The target is a MoaD/ThiS family protein from Thermosipho africanus.

Target sequence: MLVKFVGSIKYLLGKSSIEIDFKGENDLFKQISKKLNKEVLIKIDKENKKTFLIINDTQPIKLSVVILNNGENILRKSKIEDGELAIILPVGGG

Starting minibinder sequence: SEEELLKELLPITKEFARKVLGKGVSEREVKALGREFLRKVFRKSKSPKARVAAVSYVEALNELDPRKVSEEGYLDLFEFHFEQA

Here is the predicted structure of the unmutated complex.
Amino acid sequence: MLVKFVGSIKYLLGKSSIEIDFKGENDLFKQISKKLNKEVLIKIDKENKKTFLIINDTQPIKLSVVILNNGENILRKSKIEDGELAIILPVGGG
Amino acid sequence: SEEELLKELLPITKEFARKVLGKGVSEREVKALGREFLRKVFRKSKSPKARVAAVSYVEALNELDPRKVSEEGYLDLFEFHFEQA
């Protein structure tokens, strides 16, 4: 699985993309965390239509993001599938 | 209101998505459609929020493969960039 970091998120993480061995959504962010050498977690709030990325490094930060799996918002999917994942944070976020 | 402005911009975003996702659309045509989208948004509104959102949205799409993003993905991304702008 190719994981792309789109917008300002790539400067925060220091990478534009990583490749992981997809073994299901429950393992996905463990694999991402290993590749980035920092804890990266996801929190989904379907009721408020929000997706959050939580990055624990020197300082914990919580980011509002959009995550696309194969071009579809994960908020509209029943599960994350193998293929591509894009994690998107706009430049200059307000 | 910002909510009313977003509602006015979403049809422009939907038209853009449908054109990009059309058959036989080249990379050059996708870039031209992005410029046309920006022109339509700038013509529709002088709001800095709308204009910043539209620019950052097109920049994000250029980092993706725009022809592999679903129509619903296009709309969700624009709404997100608008809310964040």

Every structure and every statement about binding here comes from computational prediction, not measurement.

The first round changed A to P at position 60, L to Q at position 64 and L to F at position 77. With these introduced, predicted affinity fell sharply. The binder's L64 had rested on target V6, and its L77 on target V66, L68 and I88. The variant could not be placed reliably, so contacts cannot explain the loss, though proline may have disrupted helix 3. The starting design remained the current lead.

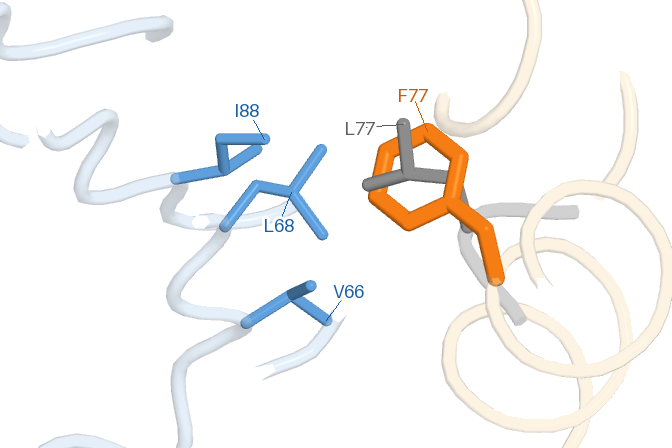
L to F at position 77 beside target V66, L68 and I88, with the old side chain gray, the new one orange and the target blue. Each close-up shows one of several predicted models, with close polar atoms joined by dashes; the text counts only contacts that most of the models share.

Round two changed E to K at position 72, L to I at position 77 and F to Y at position 80. The modelled interaction lost much of its strength against the current lead. The tyrosine added hydrogen bonds to the backbone of target S64 and V65, but the isoleucine no longer reached target V66, and the lysine put a positive charge near target R76. Repulsion and poorer packing may both have contributed.

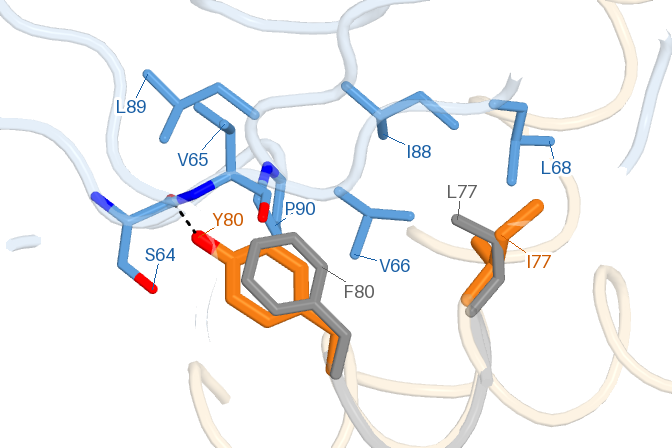
F to Y at position 80 and L to I at position 77, with target S64, V65, V66, L68, I88 and P90.

Round three changed E to A at position 63, L to E at position 64 and D to K at position 76. For this set, predicted binding was far lower. The binder's E63 and D76 had formed salt bridges with target K10 and R76, respectively. No dependable pose emerged, but neither alanine nor lysine can pair with a positive charge that way.

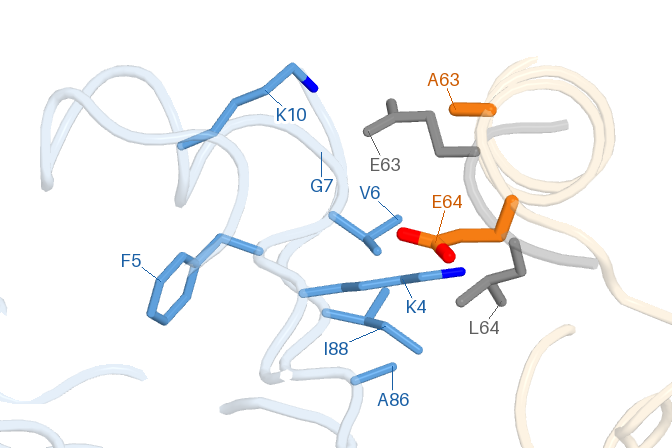
E to A at position 63 and L to E at position 64, laid onto the earlier design's pose near target V6, G7 and K10.

In round four, with E to Q at position 63 introduced alone, computed affinity fell. Glutamine kept the packing on target V6 and the hydrogen bond to the backbone of target G7, but the salt bridge to target K10 became a hydrogen bond. Because the two side chains are so alike in shape, the negative charge itself probably mattered.

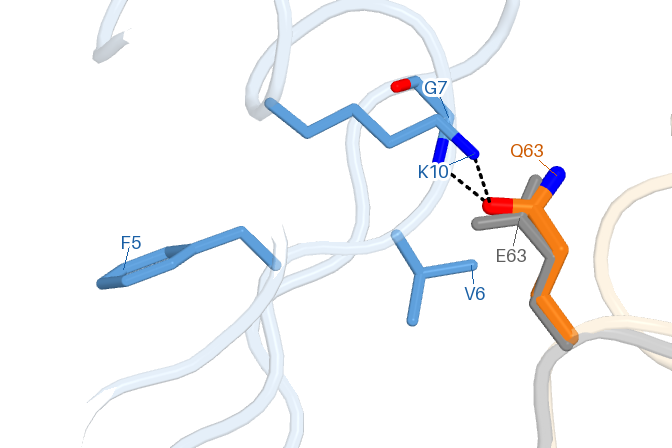
E to Q at position 63, with target F5, V6, G7 and K10.

Round five changed L to E at position 77. The predicted interaction was far weaker than the current lead's, and the variant had no trustworthy pose. Leucine had sat against target V66, L68 and I88, a nonpolar patch where burying a carboxylate would likely be costly.

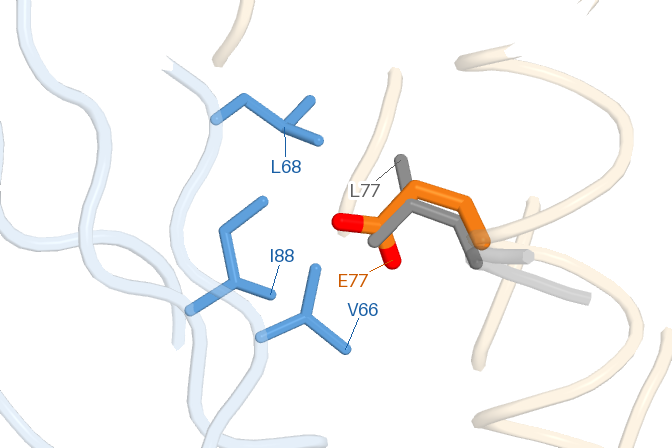
L to E at position 77, with target V66, L68 and I88.

For H to I at position 81, in round six, predicted binding was about steady. Isoleucine lay against target P90 as histidine had. Binder Q84 lost its contact with that proline, while binder K68 gained a salt bridge to target E84. The histidine ring seemed dispensable, but the substitution was not kept.

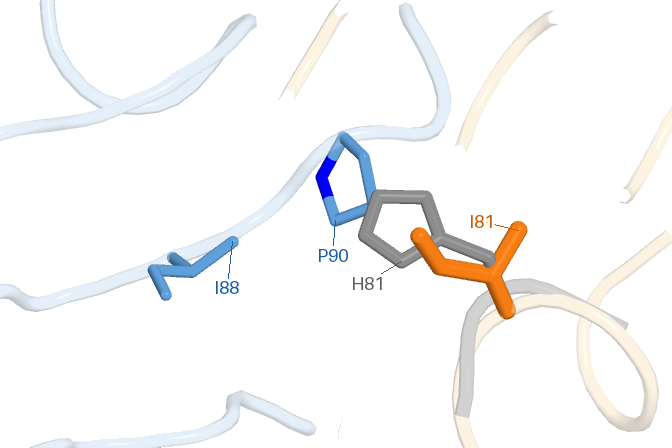
H to I at position 81, with target I88 and P90.

Round seven changed F to M at position 80, H to Q at position 81 and E to Y at position 83. With these in helix 4, modelled affinity dropped steeply. Methionine lost phenylalanine's contact with target S64, glutamine added a hydrogen bond to the backbone of target V91, and tyrosine gave up a faint contact with target K50. These modest shifts do not readily explain so large a loss.

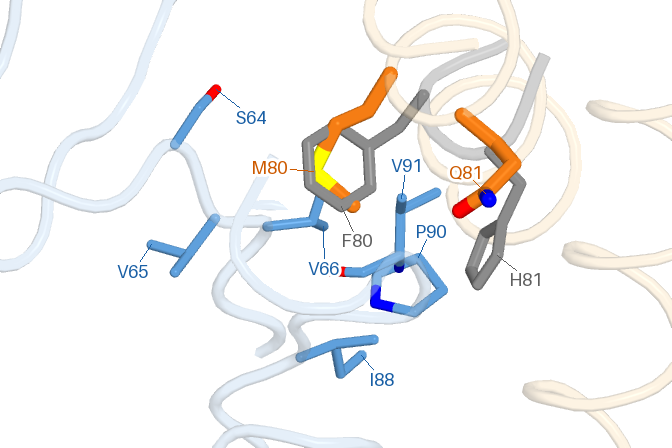
F to M at position 80 and H to Q at position 81, with target S64, V65, V66, P90 and V91.

Round eight changed V to K at position 52. The predicted interaction roughly kept the strength of the current lead, which stayed in place. Neither side chain at this helix 3 position made lasting contact with the target.

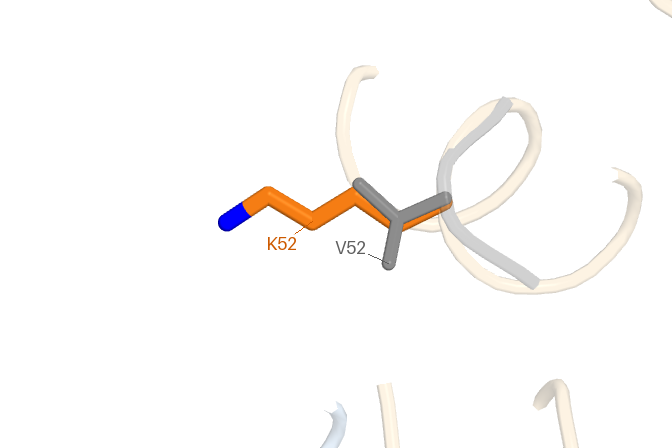
V to K at position 52, with no target residue near enough to draw.

Round nine changed E to K at position 63, L to V at position 77 and F to V at position 80. For this combination, computed binding was much lower. Lysine faced target K10 with a like charge where a salt bridge had been. The short valines lost target I88 from position 77, and target S64 and V65 from position 80. Any of these could have hurt.

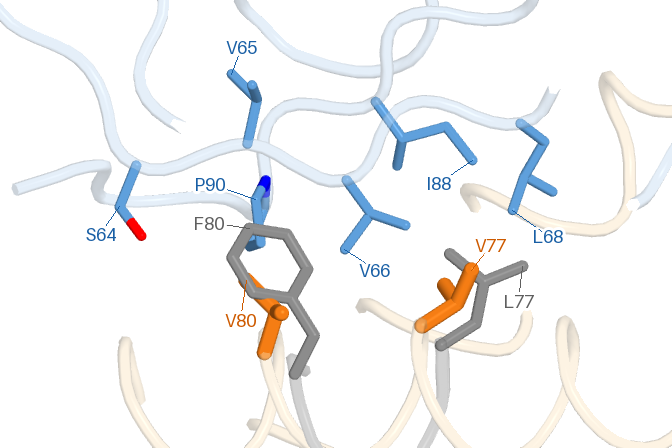
F to V at position 80 and L to V at position 77, with target S64, V65, V66, L68, I88 and P90.

In round ten, with G to A at position 73 introduced, predicted affinity rose. Glycine had only grazed target G71, whereas alanine's methyl group settled against target L68, which binder V69 ceased to touch. Alanine also favors a helix more than glycine does, so it may have steadied helix 4 while covering nonpolar surface. This variant became the current lead.

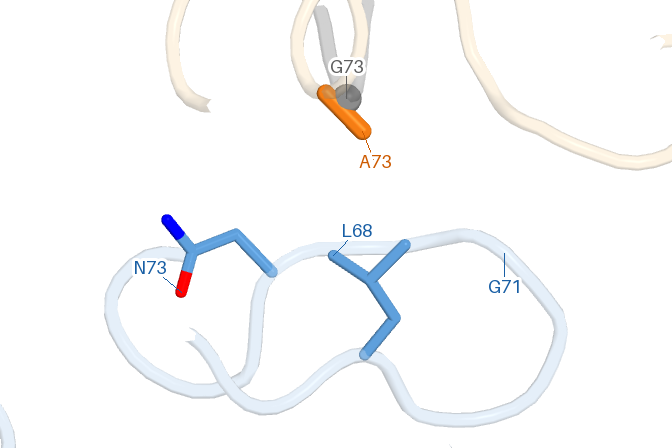
G to A at position 73, with target L68, G71 and N73.

Round eleven changed E to R at position 8. The modelled interaction stayed about as strong as the current lead's. This helix 1 position had no persistent target contact with either charge, and the substitution was left behind.

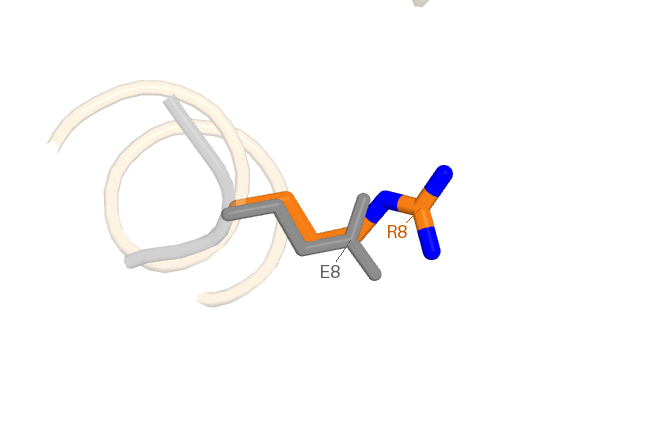
E to R at position 8, with no target residue near enough to draw.

Round twelve changed K to R at position 19, A to S at position 60 and F to L at position 80. For these together, predicted binding was higher. Position 19 stayed out of the interface, and position 60 still only brushed target V6 and I88. Leucine kept the contacts with target S64, V65, V66 and P90 and added I88. Hydrogen bonds also appeared from binder Q84 to the backbone of target S64, and from the backbone of binder E72 to target R76. A better fit by leucine is plausible, but its effect was not isolated. All three substitutions joined A73 in the current lead.

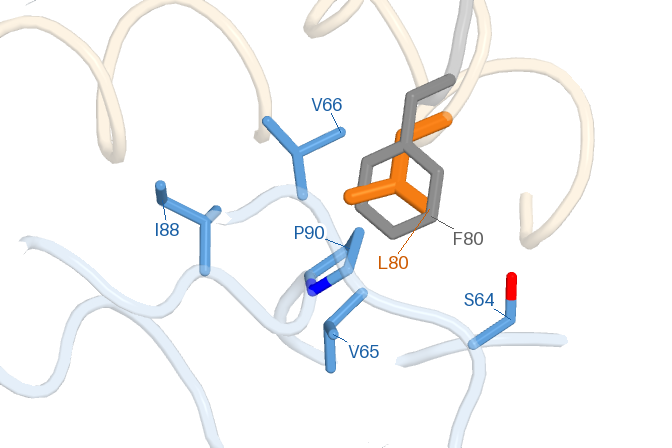
F to L at position 80, with target S64, V65, V66, I88 and P90.

Round thirteen changed S to E at position 56, V to T at position 69 and D to A at position 76. With these introduced, expected affinity fell a long way. Glutamate gained packing on target V91, but threonine loosened the contact with target L68 that binder V69 had regained in the current lead. Alanine gave up aspartate's hydrogen bond to target N73 and salt bridge to target R76, a likely part of the cost.

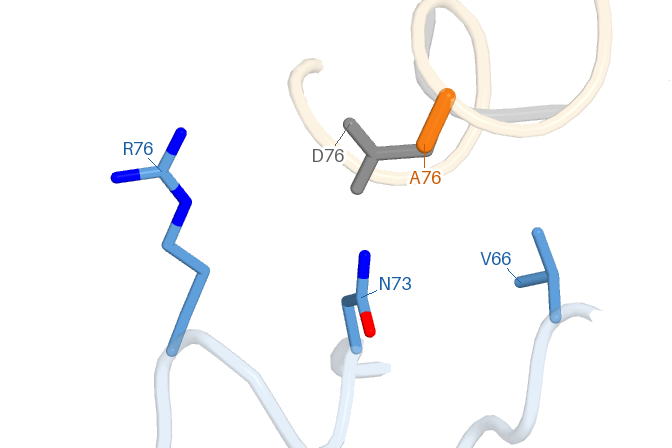
D to A at position 76, with target V66, N73 and R76.

Round fourteen changed S to N at position 60. The predicted interaction about matched the current lead in strength. Asparagine made fuller contact with target V6, but binder L80 lost target I88 and binder E72 lost its backbone hydrogen bond to target R76. These effects may have cancelled, and serine was retained.

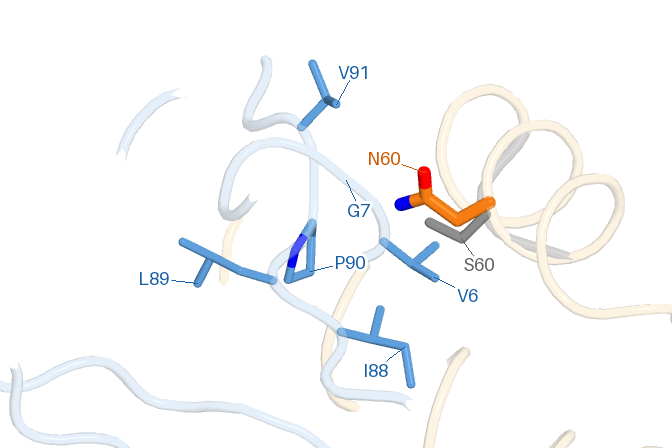
S to N at position 60, with target V6, G7, I88 and P90.

For L to Y at position 64, in round fifteen, modelled binding was far lower. In the current lead, leucine touched target V6 and I88. Tyrosine kept only V6, and binder L80 also came away from target I88. The larger ring with its polar hydroxyl probably fitted this nonpolar surface poorly.

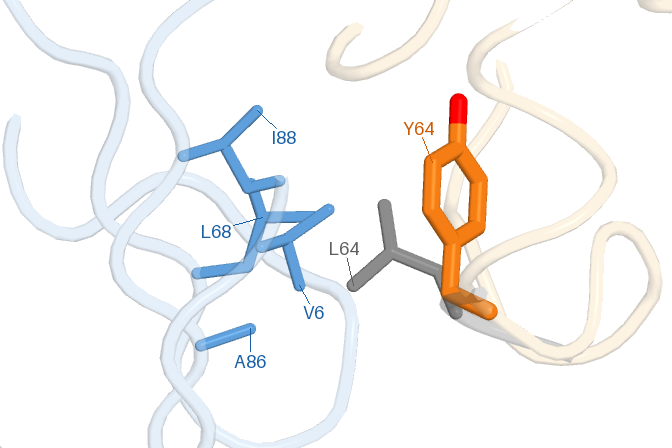
L to Y at position 64, with target V6, L68, A86 and I88.

In round sixteen, with L to G at position 77 introduced, predicted affinity dropped heavily. Removing the side chain erased its packing on target V66 and I88, and binder L64 lost target I88 too. Glycine likely left a hollow in the middle of the interface and may also have loosened the helix.

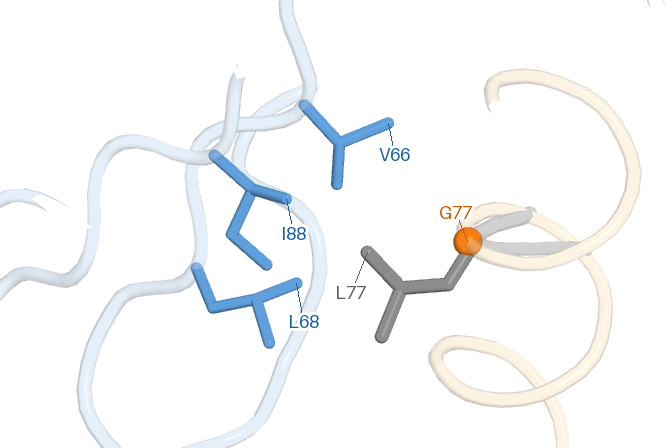
L to G at position 77, with target V66, L68 and I88.

Round seventeen changed L to V at position 80. The computed interaction lost strength against the current lead. Valine still met target V66 and P90 but no longer S64, V65 or I88. Nonpolar character alone was apparently not enough without the length to span this patch.

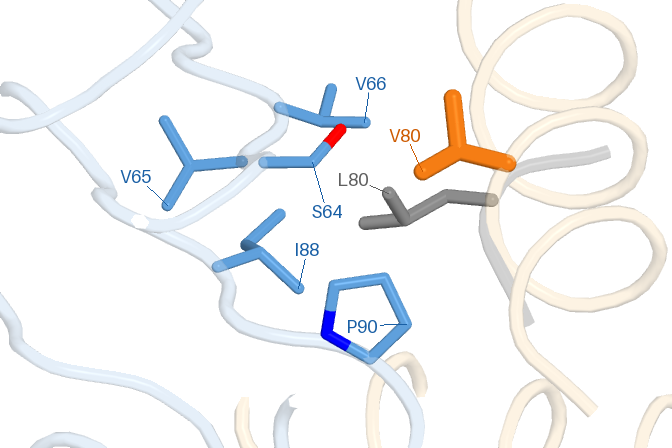
L to V at position 80, with target S64, V65, V66, I88 and P90.

Round eighteen changed D to W at position 76, E to L at position 83 and Q to S at position 84. For this set, predicted binding was much lower. Tryptophan lay against target K49 and L75 in place of aspartate's bonds to target N73 and R76. Leucine lost the salt bridge that binder E83 made with target K50 in the current lead, and serine lost the hydrogen bond to the backbone of target S64. The new packing seemingly could not replace these polar pairings.

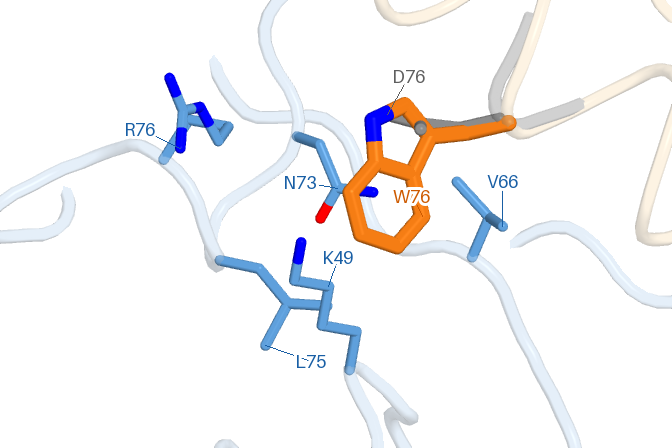
D to W at position 76, with target K49, N73, L75 and R76.

Round nineteen changed V to N at position 69, L to Q at position 80 and E to L at position 83. With these introduced, modelled affinity fell greatly. Asparagine only skimmed target L68, glutamine kept just target V66 from leucine's broad footprint, and the salt bridge to target K50 disappeared again. New contacts elsewhere, including binder K68 with target E84, apparently did not compensate.

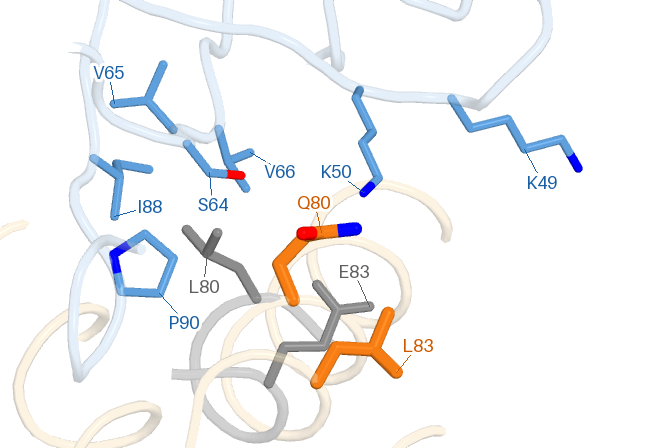
L to Q at position 80 and E to L at position 83, with target K50, S64, V65, V66, I88 and P90.

The best design overall came from round twelve and was predicted to bind far better than the start, with a confidently modelled interface. It carried K to R at position 19, A to S at position 60, G to A at position 73 and F to L at position 80.

Final sequence: SEEELLKELLPITKEFARRVLGKGVSEREVKALGREFLRKVFRKSKSPKARVAAVSYVESLNELDPRKVSEEAYLDLFELHFEQA

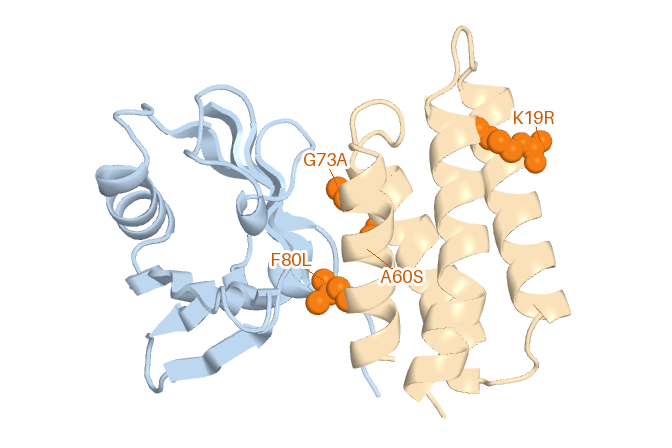
The whole final complex, with the target pale blue, the binder pale orange and the side chains that differ from the start as orange spheres.

Against this target, the predictions favor a nonpolar core presented by binder helices 3 and 4. They favor leucine at position 64 against target V6 and I88, at position 77 against target V66 and I88, and at position 80 across target S64 to V66, I88 and P90. Alanine at position 73, against target L68, was the only substitution to improve predicted binding on its own. In the nearby binder loop, V69 also covers target L68, and S70 hydrogen bonds to target G71.

Around that core, the predictions favor acidic binder residues facing the target's positive charges: E63 with K10, E72 and D76 with R76, and E83 with K50. The evidence is cleanest for position 63, since the others changed only in combinations. Binder H81 and Q84 cover target P90, and isoleucine was tolerated at position 81, as were asparagine at 60 and positive charges at the noncontacting positions 8 and 52. The predictions argue against glutamate or glycine at 77, valine at 80, tyrosine at 64 and loss of the charge at 63. Less directly, they also disfavor proline within helix 3, polar side chains at 80, removal of the aspartate at 76, and lysines facing target K10 or R76.